# Editing an antibody Fv against phosphinothricin N-acetyltransferase

Target, a phosphinothricin N-acetyltransferase sequence from the Terrabacteria group: MLGYVHAEVYESLYSKAGFNILALAVLPQAQGQGIGKCLLQGLEDEAKRRGYKFIRLNSADHRLGAHAFYEKVGYTCDKVQKRFIRIF

Starting Fv: VH: QVQLVQSGAEMKKPGSSVKVSCKASGGLSRHNQVDWVRQAPGQGLEWMGGIIPYIGFTKYAEKFQGRLTITADRATNTAYMELSSLRFEDTAIYYCARSSLIIVDDHYDGYWGQGTLVTVSS VL: DIVMTQSPLSLPVTPGEPASISCRSNQSVDLGDGTSLLNWYLQRPGQSPQVLIYFASNRYPGVPDRFSGSGSGTDFTLKISRVEAEDVGVYYCMQMVQIPLTFGPGTKVDIK

Co-folded model of the target and the binder:
């Protein structure tokens, strides 16, 4: 596997369904060949096939390279949010 | 259903080449990868290389670099491997395997061809 | 190259009993996000390999729930809770985190 994108269906009471990207990775030995963009286009094709209208993700504040990549391929950073967690 | 159908068994002499085809009956999508894996008689599985057909990007195991070529024809949804300078130790069953590089609903798309026996003998 | 090992290499079983197969790598097969790029395959006699478990613990669709995978980093386990006659074959683990992709040597499961 030279790379992958992992997404889940994102549903809420307040919006139509879309995808939430959980992970996008390209193996170091395969980087710089447009695989990341190709994977996102494949996920967009699947979203369109399902009638979904968006793909969204969160990216950690410090991951500037990932932010630049998503912006280059047409994503918009529209919010900054705090993450809260409770472990049992 | 996706089926990977490979070309038939081959009898080859040392020093010759073999080309094995792998047709994906369900097609090859932008997010597919096709890998070639071989298995010598009584032995385990050995990865040879892979291709992302939509962009034509290939990677090979170092031991096959220089004599293995992997290609794909998107019009026919067919991947190929060609192994040159055949040796006796290249006698094996050659498998193609297709996987999806997008994973949604925790679904992994992994299919294997039926295998192609290549026998190298004098 | 990442070297994969399996234990045991031969596993005779009695139908109805549990079975456990170990896979170990000489380097981590985890990505930076904690995902383990480790698959398990079964090759039944005379057949092509088929995927059982992907990314260490996820059952492939149609695989019975008696099969389960666990582990991370360098240590992975495949368990069969109650072996059935149809489970005979050779089980392989494979890492996908580094090129070349590498398989374990296989564990042959056979009926006693």
């Amino acid at each position: 596997m030279l790379g992958y994108v992992h997404a889940e269906v994102y549903e809420s009471l307040y919006s139509k369904a879309g995808f939430n990207i959980l992970a996008l990775a390209v193996l170091p030995q395969a980087q710089g060949q447009g695989i990341g963009k190709c994977l996102l286009q494949g996920l967009e094709d699947e979203a369109k096939r399902r009638g979904y209208k968006f793909i969204r993700l969160n990216s950690a504040d410090h991951r500037l390279g990932a932010h630049a990549f998503y912006e280059k391929v047409g994503y918009t950073c529209d919010k900054v949010q705090k993450r809260f967690i409770r472990i049992f | 259903q996706v089926q990977l159908v490979q070309s038939g068994a081959e009898m080859k002499k040392p020093g010759s080449s073999v080309k094995v085809s792998c047709k994906a009956s369900g097609g090859l999508s932008r997010h597919n990868q096709v890998d070639w894996v071989r298995q010598a008689p009584g032995q385990g599985l050995e990865w040879m290389g892979g291709i992302i057909p939509y962009i034509g990007f290939t990677k090979y195991a170092e031991k096959f670099q220089g004599r293995l070529t992997i290609t794909a024809d998107r019009a026919t949804n067919t991947a190929y491997m060609e192994l040159s300078s055949l040796r006796f130790e290249d006698t094996a069953i050659y498998y193609c395997a297709r996987s999806s590089l997008i994973i949604v609903d925790d679904h992994y798309d992994g299919y294997w061809g039926q295998g192609t026996l290549v026998t190298v003998s004098s | 190259d990442i070297v994969m090992t399996q234990s045991p290499l031969s596993l005779p079983v009695t139908p109805g009993e549990p079975a456990s197969i170990s896979c170990r790598s000489n380097q981590s097969v985890d990505l930076g996000d904690g995902t383990s790029l480790l698959n398990w395959y079964l090759q039944r006699p005379g057949q092509s390999p088929q995927v059982l478990i992907y990314f260490a613990s996820n059952r492939y669709p149609g695989v019975p729930d008696r099969f389960s995978g666990s582990g991370s980093g360098t240590d992975f386990t495949l368990k069969i809770s109650r072996v059935e006659a149809e489970d005979v074959g050779v089980y392989y683990c494979m890492q996908m985190v580094q090129i070349p992709l590498t398989f374990g040597p296989g564990t042959k499961v056979d009926i006693k």

The site spanned the target's N-terminal M1 and L2, the strand from G3 to V9 with nearby F19, a loop around Q29, and a helical face from I35 to R50. CDR-H3 paired its backbone with the strand, CDR-H1 and CDR-H2 reached the helix, and VL lay beside M1, Y4 and Q29.

All structures, and all gains or losses in binding, came from computation rather than measurement. Numbering is sequential along each chain. Antibody residues are marked VH or VL, and unmarked residues are the target's. Each candidate was compared with the parent sequence, the best design up to that point.

## CDR-H3 between strand and helix

The VH I102Y candidate was scored, and the edit was predicted to be detrimental. Isoleucine had packed against V5, G42 and L43. Tyrosine reached E46 but lost G42, suggesting that the ring fitted less snugly against the helix than a compact branched side chain.

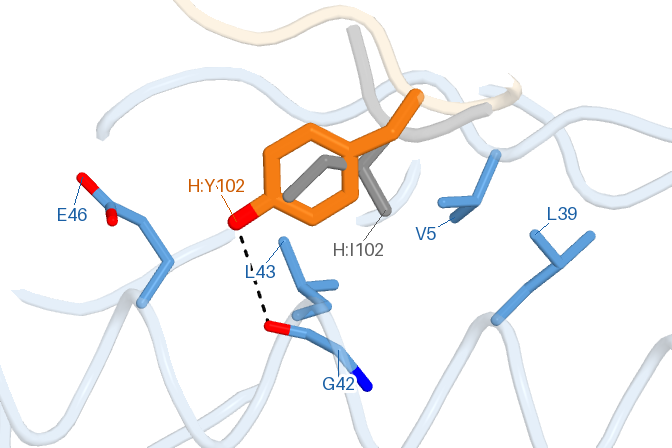
VH I102Y beside V5, G42, L43 and E46, with the old side chain gray, the new one orange and target residues blue. Here and below, any dashes link polar atoms that lie close in one sampled model; some don't hold up in repeat predictions, and the text doesn't count them.

Modeling suggested that, upon VH V104I, the binder gained affinity. Valine had touched only F19, whereas isoleucine also reached L43 and R50, probably filling spare room with its extra carbon. Next door, VH D105 traded its R50 salt bridge for backbone hydrogen bonds to H6 and A7, while VL D33 lost its bond to Y4. This candidate became the parent sequence.

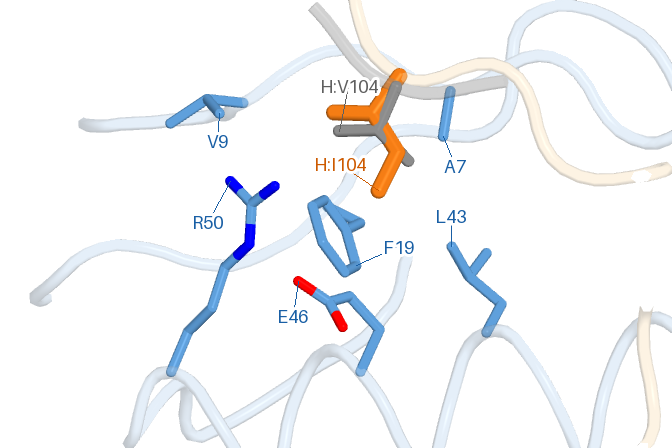
VH V104I with F19, L43 and R50.

The computed verdict on VH I55P with VH L101Y was greatly reduced binding. VH I55 in CDR-H2 had rested on C38, while VH L101 had packed against M1, G3 and L39 and paired with the V5 backbone. No reliable pose emerged. Proline may have distorted its loop, or tyrosine crowded the interface, but the pair could not be separated.

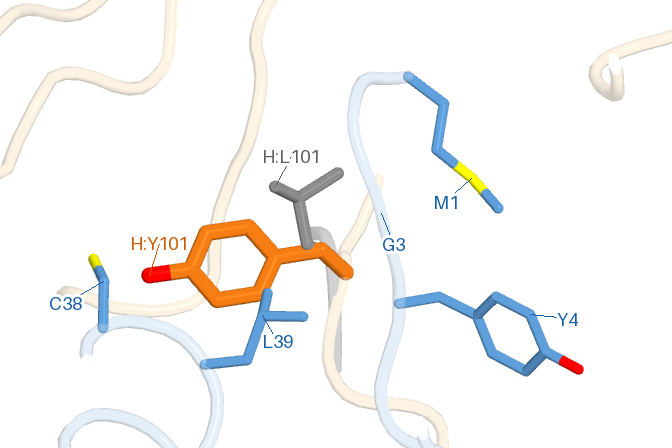
VH L101Y with M1, G3, C38 and L39.

## Around the target's N-terminal segment

Set against the parent sequence, VH Q33Y was predicted to be far inferior. This CDR-H1 glutamine had packed on M1 and L2 and hydrogen-bonded to the L2 backbone. The candidate could not be placed with confidence; a rigid ring probably could not reproduce the slender amide's fit.

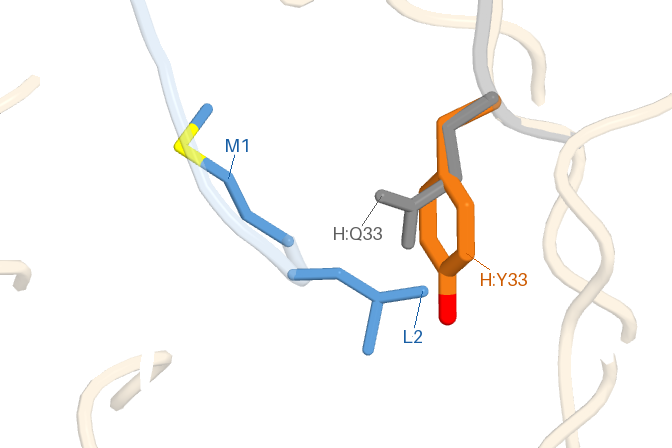
VH Q33Y with M1 and L2.

VL V97I, in CDR-L3, had a neutral influence on predicted binding. Both side chains only grazed L27, so the added carbon found little to cover. The parent sequence stayed as it was.

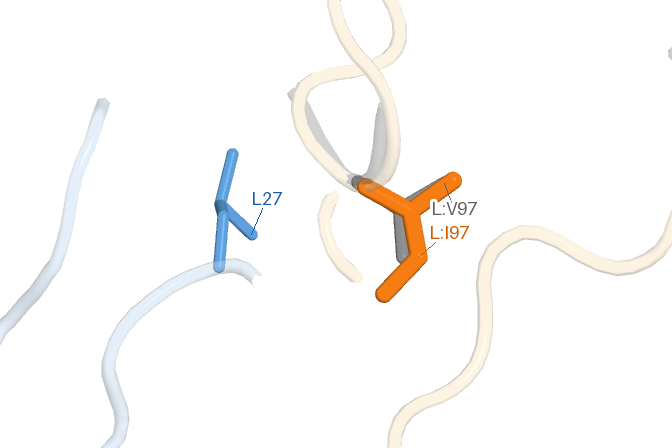
VL V97I with L27.

Scoring marked VH I52A as highly detrimental to predicted binding. This CDR-H2 isoleucine had bridged L2 and I35, and alanine yielded no dependable pose. Shortening the side chain probably left a gap in the hydrophobic cluster.

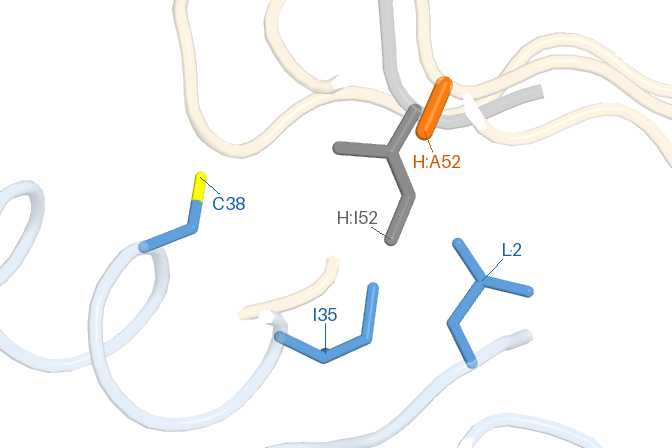
VH I52A with L2, I35 and C38.

Upon VH I103E, modeling suggested a large loss of affinity. Isoleucine had packed on H6 while its backbone paired with V5 and A7. With glutamate, the binding arrangement was uncertain. Branched hydrophobic residues favor strand geometry, and a flexible, charged one may have supported the pairing poorly.

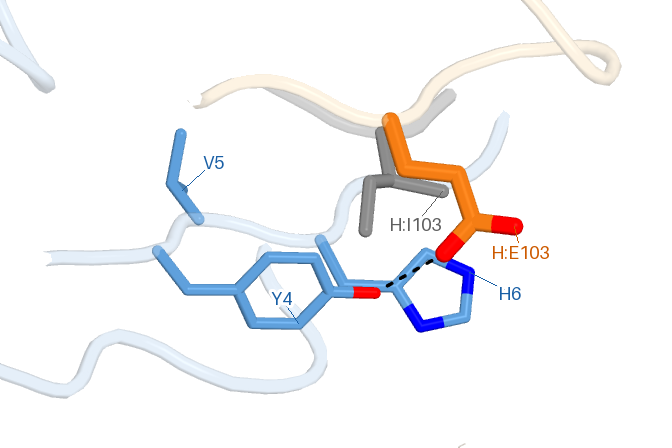
VH I103E with Y4, V5 and H6.

The predicted verdict on VL L101F was improved binding. This CDR-L3 leucine had scarcely reached M1, but phenylalanine packed against both M1 and L27. The broader ring apparently covered hydrophobic surface that had gone unused, and the edit joined the parent sequence.

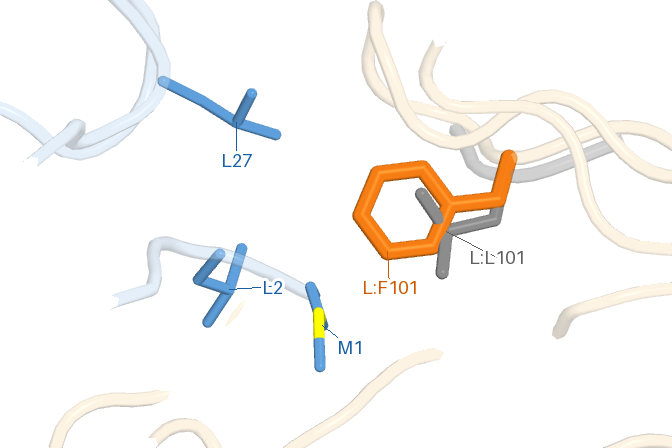
VL L101F with M1, L2 and L27.

## Polar positions at the rim

VH D105H was compared with the parent sequence, and its computed binding was inferior. Aspartate had hydrogen-bonded to H6, A7 and V9 and packed on E8. Histidine added packing on V9 and kept the rest, except the backbone bond to H6. The larger residue may have disturbed the end of the strand pairing.

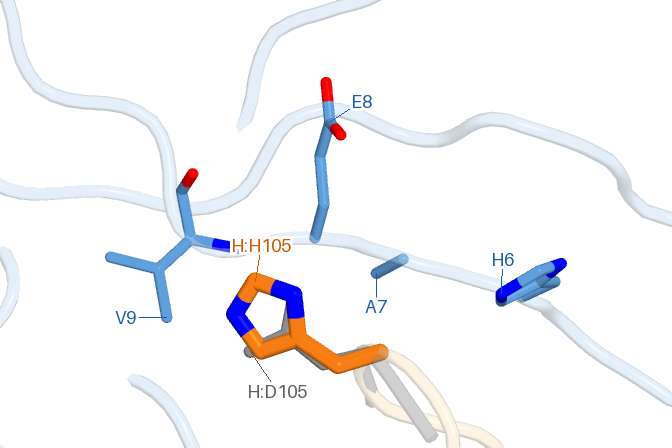
VH D105H with H6, A7, E8 and V9.

VL Q98S, in CDR-L3, neither favored nor disfavored predicted binding. Glutamine and serine each merely brushed Q29, so little was at stake, and the edit was not kept.

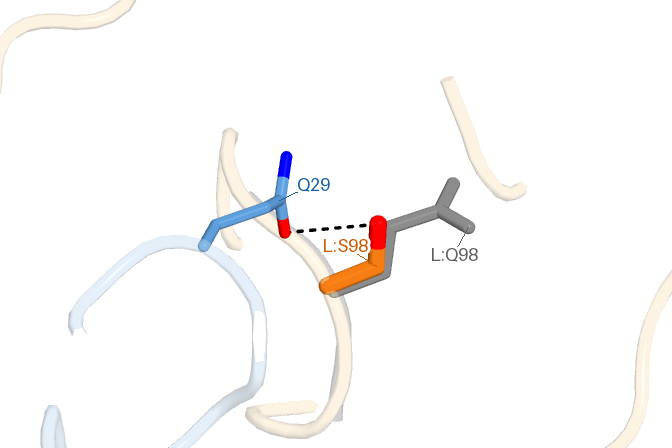
VL Q98S with Q29.

VH L28K and VL D33N were scored together and predicted to be beneficial. Neither residue at VH 28, in CDR-H1, held a steady target contact. In CDR-L1, aspartate had only skimmed Y4 and A23, whereas asparagine hydrogen-bonded to Y4. Along the helix, VH H31 gained packing on C38 and G42, and VH Y54 on C38, while VH R30 let go of C38 and Q41. Either the neutral amide or the shifted VH contacts could have helped, so neither edit could be credited alone. Both entered the parent sequence.

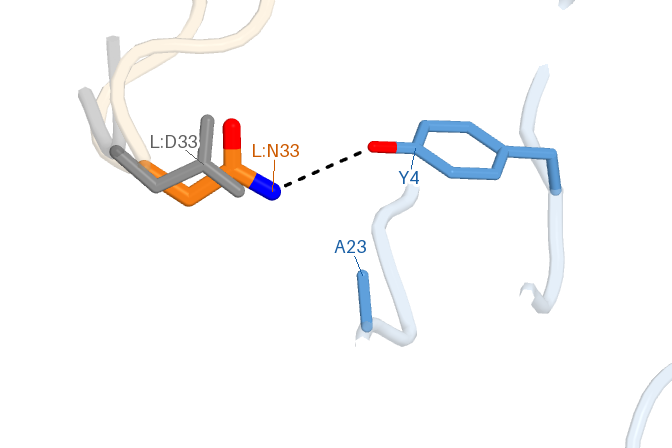
VL D33N with Y4 and A23.

Modeling suggested that, upon VH R30N, the binder retained its affinity. Arginine's salt bridge to D45 disappeared, and asparagine made no lasting contact. The ion pair may have been worth little because water competes well at an interface's edge. The parent sequence kept arginine.

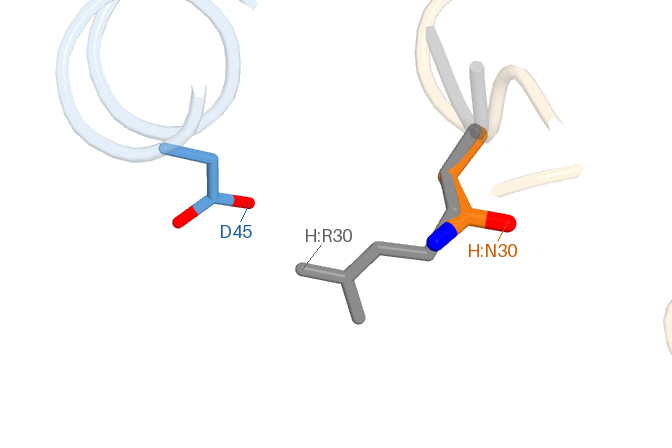
VH R30N with D45.

## The loops facing the helix, Y4 and Q29

For VH I104P with VH Y108V, the computed verdict was sharply reduced binding. Proline kept F19 and touched E46 but gave up L43 and R50, and valine lost tyrosine's packing on M1. VH I102 picked up L39. Both CDR-H3 edits removed packing, and proline may also have strained the loop, but their shares of the loss were unknown.

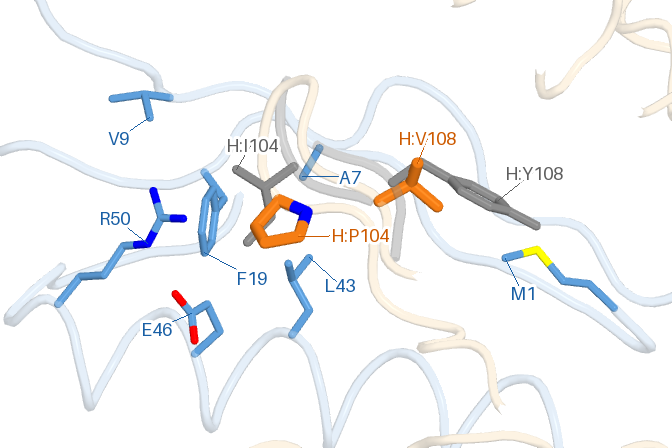
VH I104P and VH Y108V with M1, F19, L43, E46 and R50.

Beside the parent sequence, VH I55V was indistinguishable in predicted binding. Valine kept C38 and lost I35, which VH I52 and VH F57 still covered, perhaps explaining the tolerance. The edit was not carried forward.

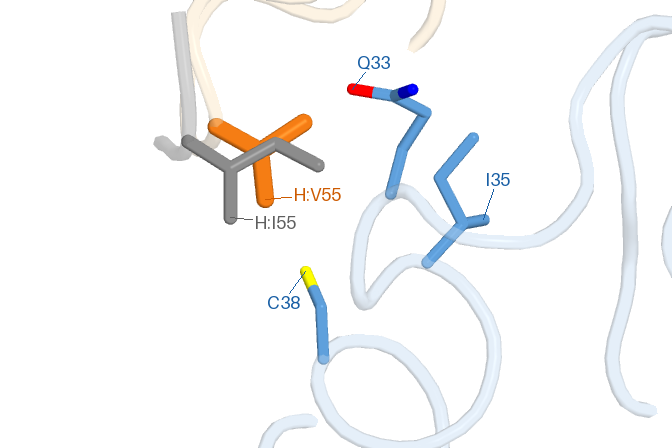
VH I55V with Q33, I35 and C38.

VL T35Y with VL I99R strongly disfavored binding in the model. In CDR-L1, tyrosine exchanged threonine's hydrogen bond to Y4 for one to H6 and packed on Y4, H6 and A23. In CDR-L3, arginine lost isoleucine's packing on L2 and Q29 and its backbone bond to Q29. VH Q33 also lost packing on M1 and L2, VH I52 lost I35, and VH D105 came close to the like-charged E8. The pair apparently unsettled the central contacts, although neither edit was tried alone.

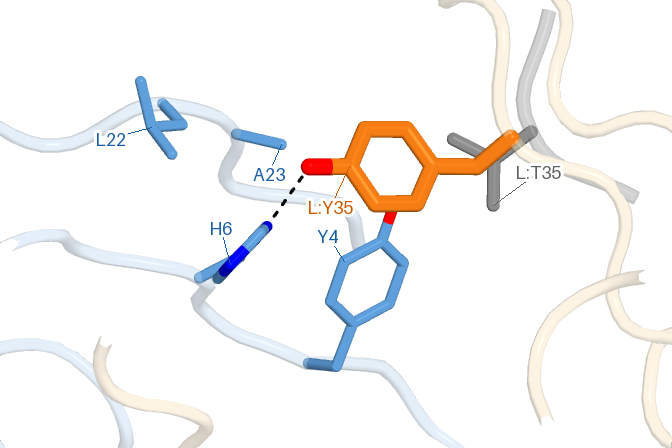
VL T35Y with Y4, H6 and A23.

When VH K59N was scored, it was predicted to be very detrimental. This CDR-H2 lysine had laid its chain against L2 and hydrogen-bonded to the Q29 backbone. No trustworthy pose was found for asparagine, which was probably too short to do both jobs.

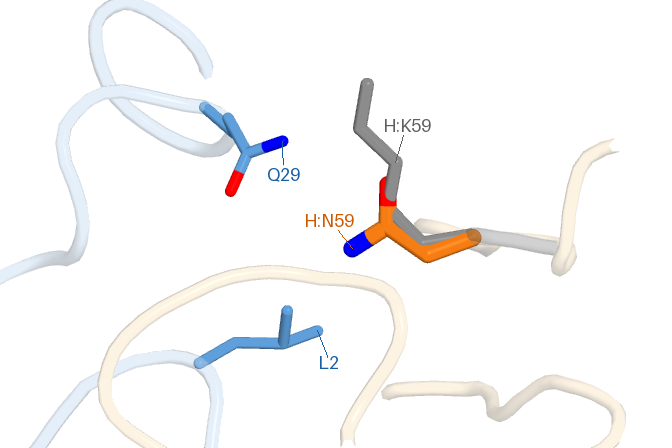
VH K59N, laid onto the earlier design's pose, with L2 and Q29.

## CDR-H3 along the strand

Modeling indicated that, upon VH L101R, the binder lost affinity. Arginine kept leucine's contacts with M1, L39 and the V5 backbone and added G3. Elsewhere, VH R30 gained packing on Q41 and G42, but VH Y54 lost C38 and VH I55 lost I35. Placing a charge in such nonpolar surroundings was a likely cost.

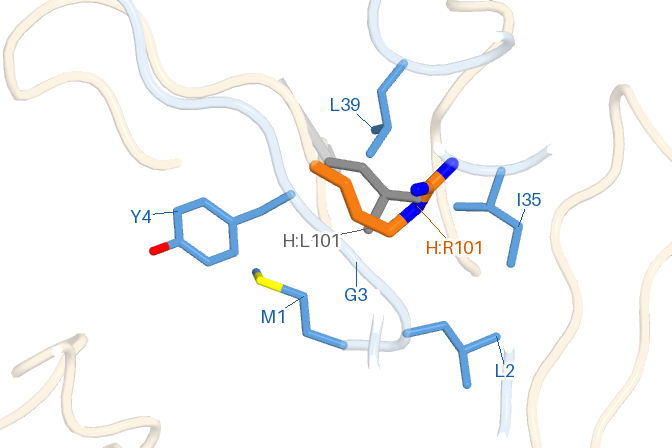
VH L101R with M1, G3 and L39.

The predicted verdict on VH I103K was reduced binding. Lysine preserved the backbone pairing with V5 and A7 and the packing on H6, and even added a hydrogen bond to H6, while VH I102 gained L39. The contacts did not explain the loss. Together with the glutamate result, it suggested a preference for a branched hydrophobic residue over either charge.

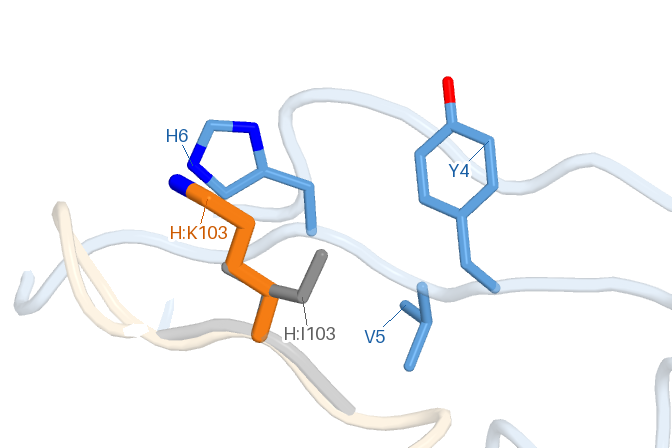
VH I103K with Y4, V5 and H6.

## What the target favors

The best design carried VH L28K, VH V104I, VL D33N and VL L101F. It had a confidently modeled interface and was predicted to bind far better than the starting Fv.

Final Fv: VH: QVQLVQSGAEMKKPGSSVKVSCKASGGKSRHNQVDWVRQAPGQGLEWMGGIIPYIGFTKYAEKFQGRLTITADRATNTAYMELSSLRFEDTAIYYCARSSLIIIDDHYDGYWGQGTLVTVSS VL: DIVMTQSPLSLPVTPGEPASISCRSNQSVDLGNGTSLLNWYLQRPGQSPQVLIYFASNRYPGVPDRFSGSGSGTDFTLKISRVEAEDVGVYYCMQMVQIPFTFGPGTKVDIK

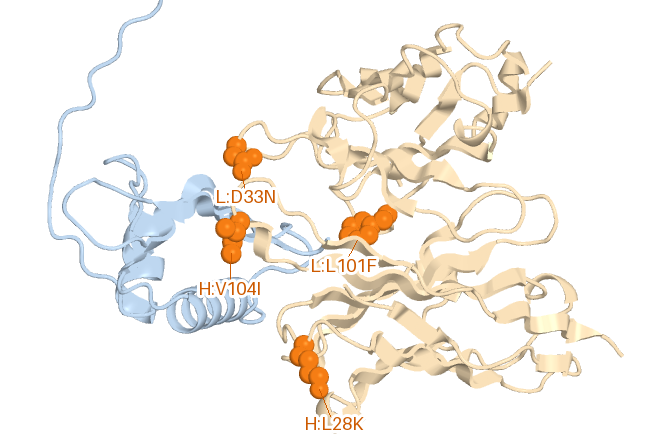
The whole final complex, with the target pale blue, the binder pale orange and side chains that differ from the start as orange spheres.

The predictions favored a CDR-H3 paired with the V5 to A7 strand, with leucine at VH 101, isoleucines at VH 102 to 104, and aspartate at VH 105. Around M1 and L2, they favored a slender amide at VH 33, a branched hydrophobic side chain at VH 52, lysine's reach at VH 59, and an aromatic ring at VL 101. Small polar residues at VL 33 and VL 35 bonded to Y4, and VL I99 and VH Y108 added packing, though these positions were only edited in pairs.

VH 30, VH 55, VL 97 and VL 98 tolerated the single edits tried, without gain. The predictions argued against charges at VH 101 or VH 103, rings at VH 33, VH 102 or VH 105, and shorter side chains at VH 52 or VH 59. They favored modest hydrophobic growth where space remained, provided the existing backbone hydrogen bonds and packing survived.